Designing a nanobody against a BrnT family toxin

The target is a bacterial BrnT family toxin: MHYIHTIDGVKPTFDPKKNAINLRRHKVSLTEGDGVLNDPLALTIEDDTAEGEQRFISIGMNSFGRLMVVVYTHRGENLRFISVRHAEPKERRAYEKGI

The starting nanobody, numbered sequentially along its chain, is: QVQLVESGGGLVQAGDSLRLSCAASGRTFSISQLAWFRQAPGKEREFVAAIFRSDDLSYYADSVRGRFTISKDNAKNTVNLRMNSLKSEDTAIYYCAALEKSGFTNILNRNSYDYWGQGTQVTVSS

Backbone model:
Amino acid sequence: MHYIHTIDGVKPTFDPKKNAINLRRHKVSLTEGDGVLNDPLALTIEDDTAEGEQRFISIGMNSFGRLMVVVYTHRGENLRFISVRHAEPKERRAYEKGI
Amino acid sequence: QVQLVESGGGLVQAGDSLRLSCAASGRTFSISQLAWFRQAPGKEREFVAAIFRSDDLSYYADSVRGRFTISKDNAKNTVNLRMNSLKSEDTAIYYCAALEKSGFTNILNRNSYDYWGQGTQVTVSS
Repeated sequence: MHYIHTIDGVKPTFDPKKNAINLRRHKVSLTEGDGVLNDPLALTIEDDTAEGEQRFISIGMNSFGRLMVVVYTHRGENLRFISVRHAEPKERRAYEKGI
Repeated sequence: QVQLVESGGGLVQAGDSLRLSCAASGRTFSISQLAWFRQAPGKEREFVAAIFRSDDLSYYADSVRGRFTISKDNAKNTVNLRMNSLKSEDTAIYYCAALEKSGFTNILNRNSYDYWGQGTQVTVSS
């Protein structure tokens, strides 16, 4: 079974300013989050603490087989990546257990 | 506890549309996602669609994308599944499921869901 995230056929977008911050902070481009949202084993949580725009956090394999953590927001039919980083050991263990 | 009751199933012809509804009651404030699963005869219960309670972010199985639409009414504590262009392979018992707020979860996996309805039968004749 292939899972299609909420906006099939529409690539997530990202703000160039946020990408520059992400590169500086995490040493990866926001584009390295590509594929995470299509990972059928991805783990997701809604970030209830963000005011205004709802944010989501997903742990999953990107298109290159690297385990990433993606923070993203949903606006209409668009998904926007806010932050992308490599998973920490605890997050990898959670992903491998499927919990 | 949370109780879930599905309705709206029935016998329809291929190409028809049908709308399922799921009413949630009890401690519904603790629910983070609502979903539909289905089980055809002789098959495993499979994911159909899910939606977050606090946002319209939705997920669909590839087999139903573009034909089915999940929606919710938080004021009525309901989640709905509008099924268009129905096919014989959509014949199944459709189950409403709810996921209680917790940490990171695979929202596509039936084992993540804490509460289940009794199901409603959808039969699509050719």

All structures and binding outcomes here are computed, and none has been measured.

Would changing the binder's tyrosine 59 to isoleucine, serine 102 to alanine and glycine 103 to leucine hurt binding?

Prediction: Yes, badly. Tyr59, in CDR2, hydrogen-bonds to target Tyr72, while the two CDR3 residues only graze target Ile45. The variant cannot be placed reliably on the toxin. Isoleucine has no hydroxyl to make that bond, which may contribute. The starting design remains the parent sequence, on which the next step builds.

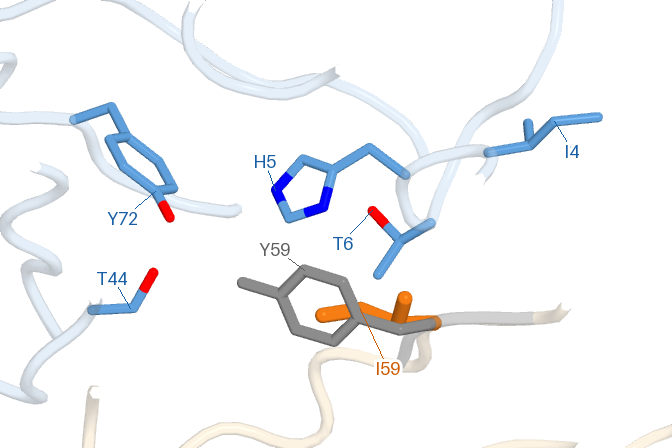
Tyrosine 59 to isoleucine is overlaid on the parent's pose, with the old side chain gray, the new one orange and target residues, including Thr44 and Tyr72, blue. Here and below, any dashes link polar atoms that lie close in one sampled model; the discussion ignores those that don't recur across predictions.

Is phenylalanine 52 to tyrosine, with leucine 57 to methionine, a gain, a loss or a wash?

Prediction: A large loss. In CDR2, Phe52 rests against target Glu46 and Phe56, and Leu57 against target Phe56 and His74. No convincing complex forms after the replacements. An added hydroxyl or a more flexible chain may fit this patch poorly, and neither is kept.

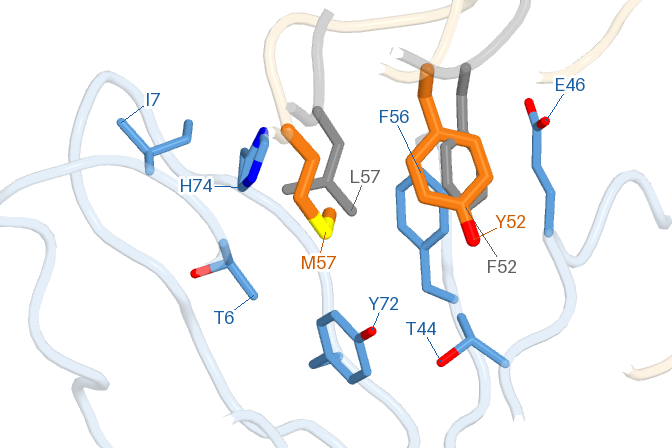
Phenylalanine 52 to tyrosine and leucine 57 to methionine appear with target Glu46, Phe56 and His74.

What are aspartate 55 to serine and leucine 108 to tyrosine likely to do to binding?

Prediction: Likely enhance it. In CDR2, Asp55 touches target Phe56 and hydrogen-bonds to target His74, whereas serine lies against target Gln54. In CDR3, Tyr108 keeps leucine's contact with target Pro40, trades target Tyr3 for Ile4, and adds a hydrogen bond to the backbone of target Leu37.

That bond, which leucine's side chain cannot make, may help offset losses elsewhere: binder Arg65 leaves target Ile4, and binder Lys101 loses its salt bridge to target Asp48. Both replacements enter the parent sequence.

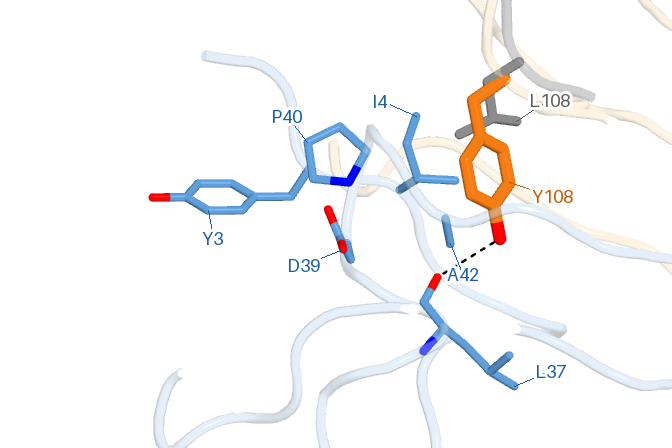
Leucine 108 to tyrosine is shown among target Tyr3, Ile4, Leu37 and Pro40.

Is binding tighter or looser after phenylalanine 52 to leucine, tyrosine 59 to serine and phenylalanine 104 to tryptophan?

Prediction: Much looser. Binder Phe104 sits on a target strand surface made of Leu43, Thr44, Ile45, Ile57 and Ile59, but the variant's structure is too uncertain to show how tryptophan fits. The CDR2 replacements remove two aromatic rings and probably the reach to target Tyr72, which could explain the drop. The parent sequence stays.

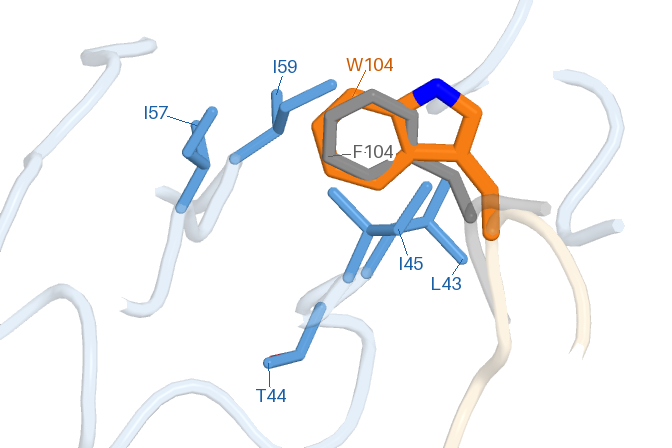
Phenylalanine 104 to tryptophan is drawn with target Leu43, Ile45, Ile57 and Ile59.

Would serine 55 to arginine, asparagine 106 to valine and tyrosine 108 to lysine hurt how this binder sticks?

Prediction: Yes, severely. Binder Asn106 and Tyr108 hydrogen-bond to the target backbone at Pro40 and Leu37. Valine's side chain cannot do this, lysine lacks tyrosine's ring, and arginine adds bulk near target Gln54. With no dependable model of the complex, any of these could be responsible, and all are dropped.

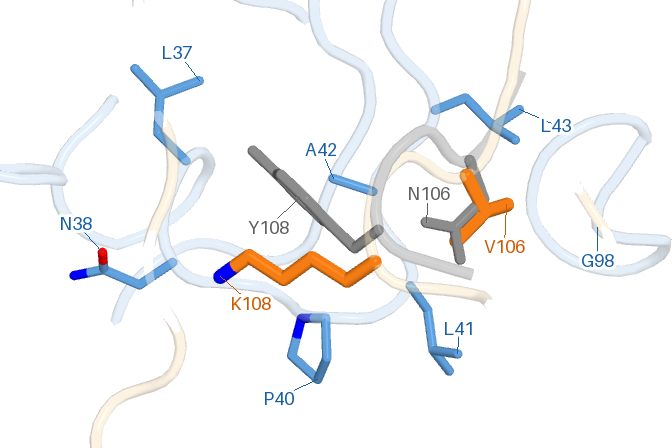
Tyrosine 108 to lysine and asparagine 106 to valine appear with target Leu37, Pro40 and Leu41.

A quick check on phenylalanine 104 to tryptophan, asparagine 106 to methionine and serine 112 to methionine: gain, loss or wash?

Prediction: Loss. Trp104 covers the same target residues as phenylalanine. Met106 gives up the bond to target Pro40 and lies against target Leu41, Leu43, Gly98 and Ile99. Met112 also reaches Ile99, where serine had no steady partner. The extra CDR3 packing may not repay the lost hydrogen bond, and the parent sequence is unchanged.

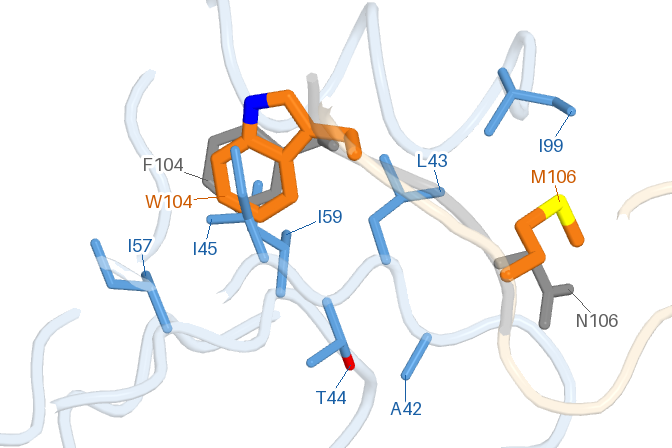
Phenylalanine 104 to tryptophan and asparagine 106 to methionine are shown with target Leu43, Ile59 and Ile99.

What are serine 54 to valine and serine 55 to glycine likely to do?

Prediction: Likely diminish binding sharply. In CDR2, Ser54 hydrogen-bonds to target Glu46 and Gln54, while valine merely leans on Gln54. Gly55 only brushes target Gln54 and His74. Taking a hydroxyl away from a charged partner is plausibly costly, and glycine may also loosen the loop. Both serines stay.

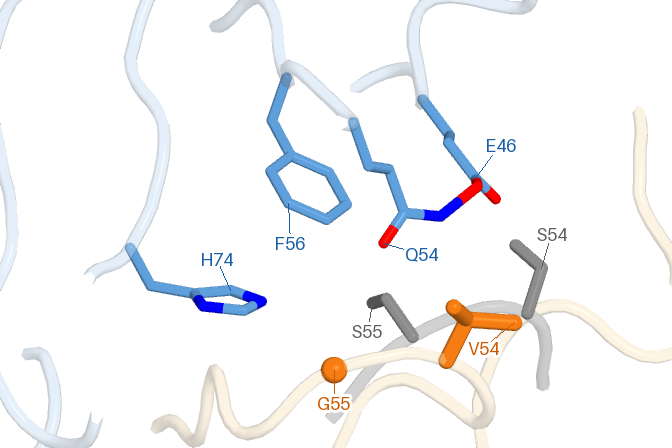
Serine 54 to valine and serine 55 to glycine appear beside target Glu46, Gln54 and His74.

Tighter or looser after phenylalanine 104 to methionine, threonine 105 to glutamine and asparagine 106 to phenylalanine?

Prediction: Far looser. Binder Thr105 pairs backbone to backbone with target Thr44, flanked by the ring of Phe104 and the amide of Asn106. The variant finds no clear binding position, perhaps because both flanking supports go at once. It is set aside.

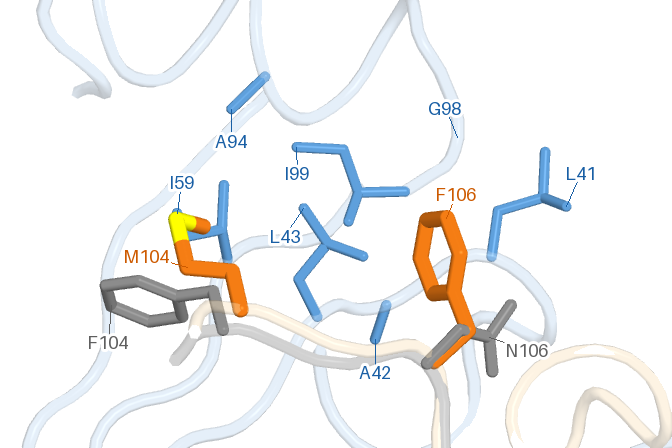
Phenylalanine 104 to methionine and asparagine 106 to phenylalanine are overlaid on the parent's pose near target Leu41, Leu43 and Ile59.

Would phenylalanine 104 to valine and asparagine 106 to methionine hurt binding?

Prediction: Yes, greatly. No trustworthy complex emerges, and the parent sequence stands. Met106 came with a milder loss when position 104 was tryptophan, which suggests that valine is too small to cover the target's leucine and isoleucines. The comparison is imperfect, since binder position 112 also differs.

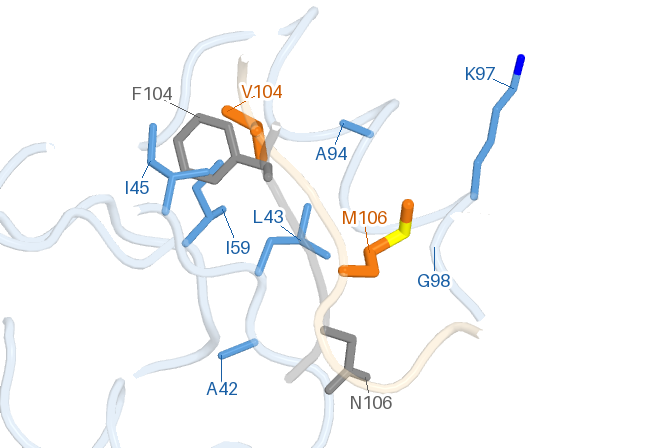
Phenylalanine 104 to valine and asparagine 106 to methionine are drawn with target Leu43, Ile45 and Ile59.

Aspartate 56 to glutamate with phenylalanine 104 to tyrosine: gain, loss or wash?

Prediction: Wash. Either acid at CDR2 position 56 only skims target His74. Tyr104 covers the same strand surface as phenylalanine, consistent with an aromatic ring being what matters there. Binder Asn106 gains contact with target Leu41, without evident benefit. Neither replacement is carried forward.

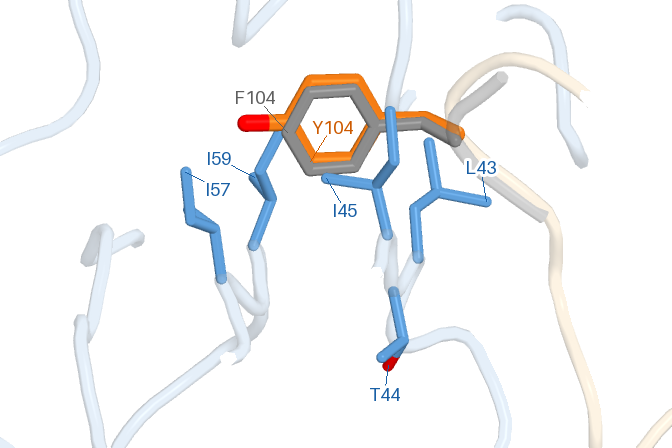
Phenylalanine 104 to tyrosine is shown with target Leu43, Ile45, Ile57 and Ile59.

What are leucine 57 to phenylalanine and threonine 105 to serine likely to do to binding?

Prediction: Likely nothing. Phe57 still touches target Tyr72 and His74, exchanging target Phe56 for Leu79. Ser105 keeps the bond to target Thr44, as expected of a bond made through the main chain. The parent sequence stays as it is.

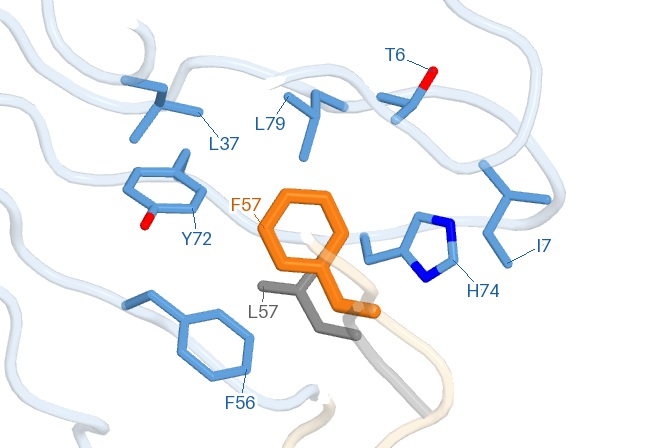
Leucine 57 to phenylalanine appears among target Phe56, Tyr72, His74 and Leu79.

Is binding tighter or looser after glycine 103 to glutamate and tyrosine 108 to glutamate?

Prediction: Looser. Position 103 remains at the fringe of target Thr44 and Ile45. Glu108 still touches target Pro40 and hydrogen-bonds to target His5, but loses the bond to target Leu37. A carboxylate cannot donate to a backbone carbonyl and offers proline no flat ring, which may explain the cost. Neither glutamate is kept.

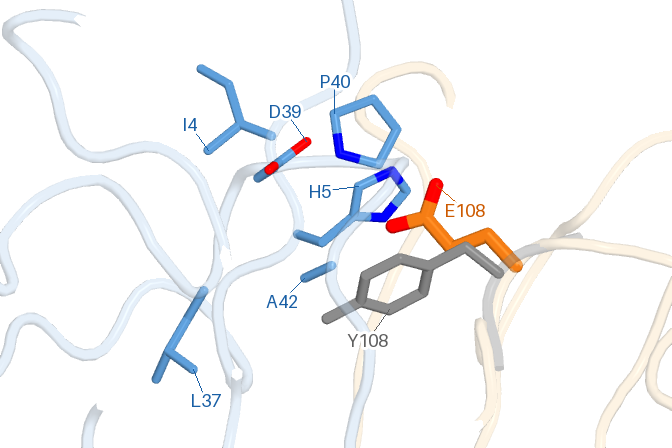
Tyrosine 108 to glutamate is drawn with target His5, Leu37 and Pro40.

Would serine 54 to methionine, serine 55 to arginine and glycine 103 to alanine hurt binding?

Prediction: Yes, heavily. The variant has no credible docked structure and is dropped. Methionine cannot reproduce the bonds from Ser54 to target Glu46 and Gln54, and two long side chains may crowd that spot. Alanine's effect at the edge of the interface cannot be separated out.

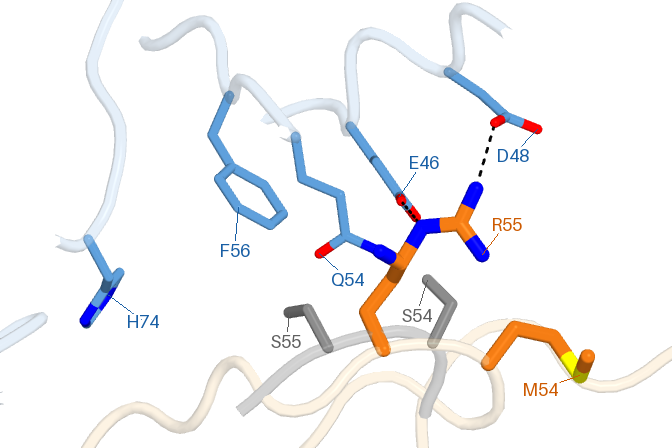
Serine 54 to methionine and serine 55 to arginine appear near target Glu46, Gln54 and Phe56.

A quick check on phenylalanine 52 to tyrosine and asparagine 106 to proline: gain, loss or wash?

Prediction: A large loss. Binder Phe52 lies against target Thr44, Glu46 and Phe56, where a hydroxyl may not fit. Proline removes the amide that bonds to target Pro40 and constrains the CDR3 backbone. The modelled complex is too uncertain to distinguish these causes, and the parent sequence holds.

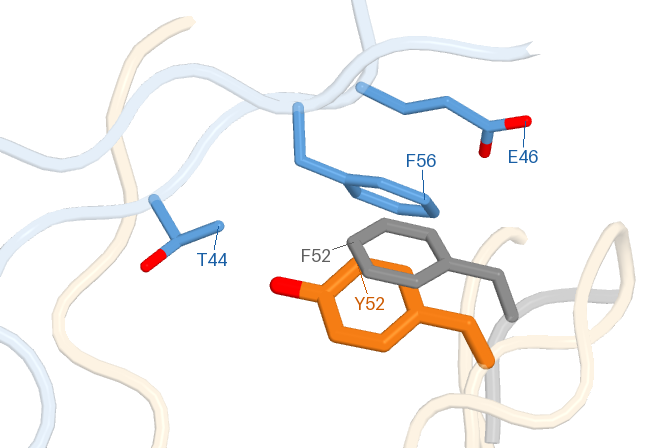
Phenylalanine 52 to tyrosine is shown with target Thr44, Glu46 and Phe56.

What are leucine 57 to alanine and phenylalanine 104 to tryptophan likely to do?

Prediction: Likely enhance binding. Ala57 leaves target Tyr72 but still touches target Phe56 and His74, and binder Tyr59 now rests against His74 and hydrogen-bonds to it. Trp104 keeps phenylalanine's contacts and adds target Ser58.

Alanine may make room for Tyr59, while the larger ring may cover the hydrophobic strands more fully. Earlier losses with tryptophan may therefore reflect the accompanying replacements. Both changes join the parent sequence.

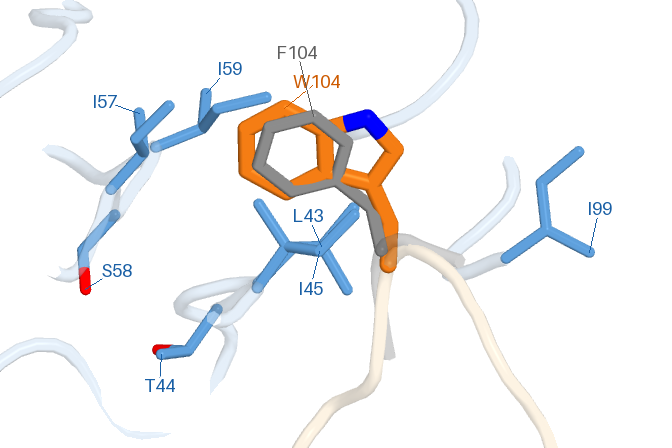
Phenylalanine 104 to tryptophan appears with target Leu43, Ile45, Ile57, Ser58 and Ile59.

Tighter or looser after glutamine 33 to isoleucine, threonine 105 to valine and isoleucine 107 to leucine?

Prediction: Tighter. Position 33, in CDR1, has no steady target contact before or after. Val105 keeps the backbone bond to target Thr44, and Leu107 touches that residue as isoleucine did. The contacts do not explain the gain, and no single replacement can take credit. All three enter the parent sequence.

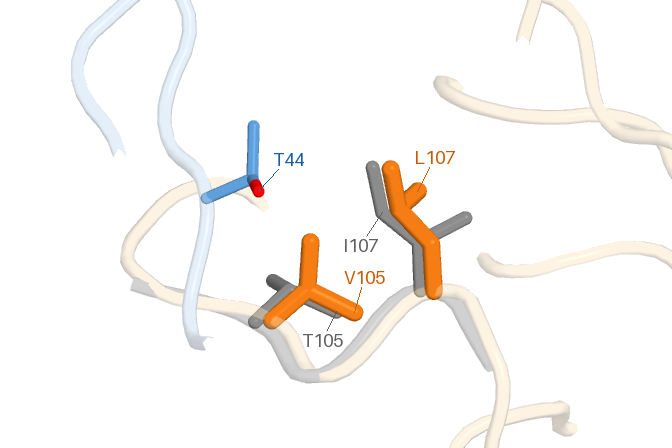
Threonine 105 to valine and isoleucine 107 to leucine are drawn beside target Thr44.

Would tyrosine 59 to phenylalanine, valine 105 to alanine and leucine 107 to phenylalanine hurt how this binder sticks?

Prediction: Yes, badly. Phe59 still lies against target Tyr72 and His74 but hydrogen-bonds to neither. Ala105 and Phe107 preserve the contacts with target Thr44. The missing hydroxyl is the most visible explanation, although alanine's weaker preference for strands or the added bulk at 107 could contribute. None is kept.

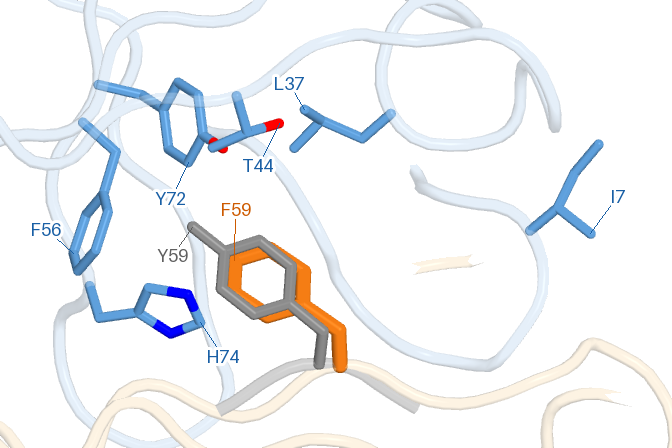
Tyrosine 59 to phenylalanine is shown with target Phe56, Tyr72 and His74.

The best design is the parent sequence carrying Ile33, Ser55, Ala57, Trp104, Val105, Leu107 and Tyr108, and it is predicted to bind far better than the start: QVQLVESGGGLVQAGDSLRLSCAASGRTFSISILAWFRQAPGKEREFVAAIFRSSDASYYADSVRGRFTISKDNAKNTVNLRMNSLKSEDTAIYYCAALEKSGWVNLYNRNSYDYWGQGTQVTVSS

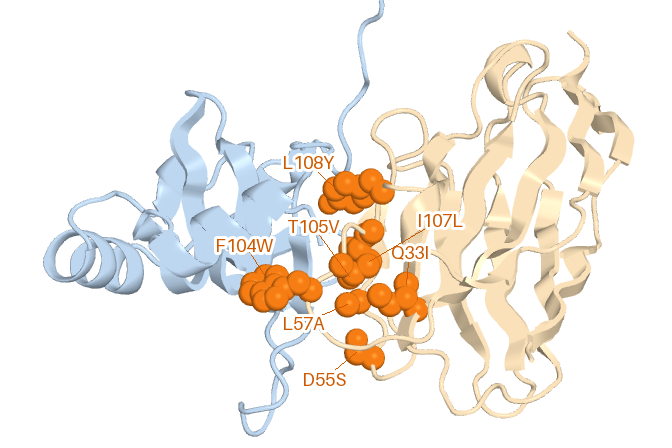
The final complex shows the target in pale blue and the binder in pale orange, with side chains that differ from the start as orange spheres.

Against this toxin, the predictions favor a CDR3 with an aromatic ring at 104, tryptophan in the best design, over target Leu43, Ile45, Ile57 and Ile59. Position 105 pairs with target Thr44 through its backbone and accepts several small side chains, with an aliphatic residue at 107 alongside. Asn106 and Tyr108 supply hydrogen bonds to the target backbone at Pro40 and Leu37.

In CDR2, they favor phenylalanine at 52 against target Glu46 and Phe56, serine at 54 to bond with Glu46, and serine beside it at 55. Position 57 tolerates different sizes, with alanine in the best design, and tyrosine at 59 offers its hydroxyl to target Tyr72 and His74.

Because every step combines replacements, these preferences are inferences. The predictions argue against removing the rings at binder positions 52 and 104, putting long side chains at 54 and 55, placing a charge at 108, or trading the hydrogen bonds at 54, 59 and 106 for hydrophobic contact alone.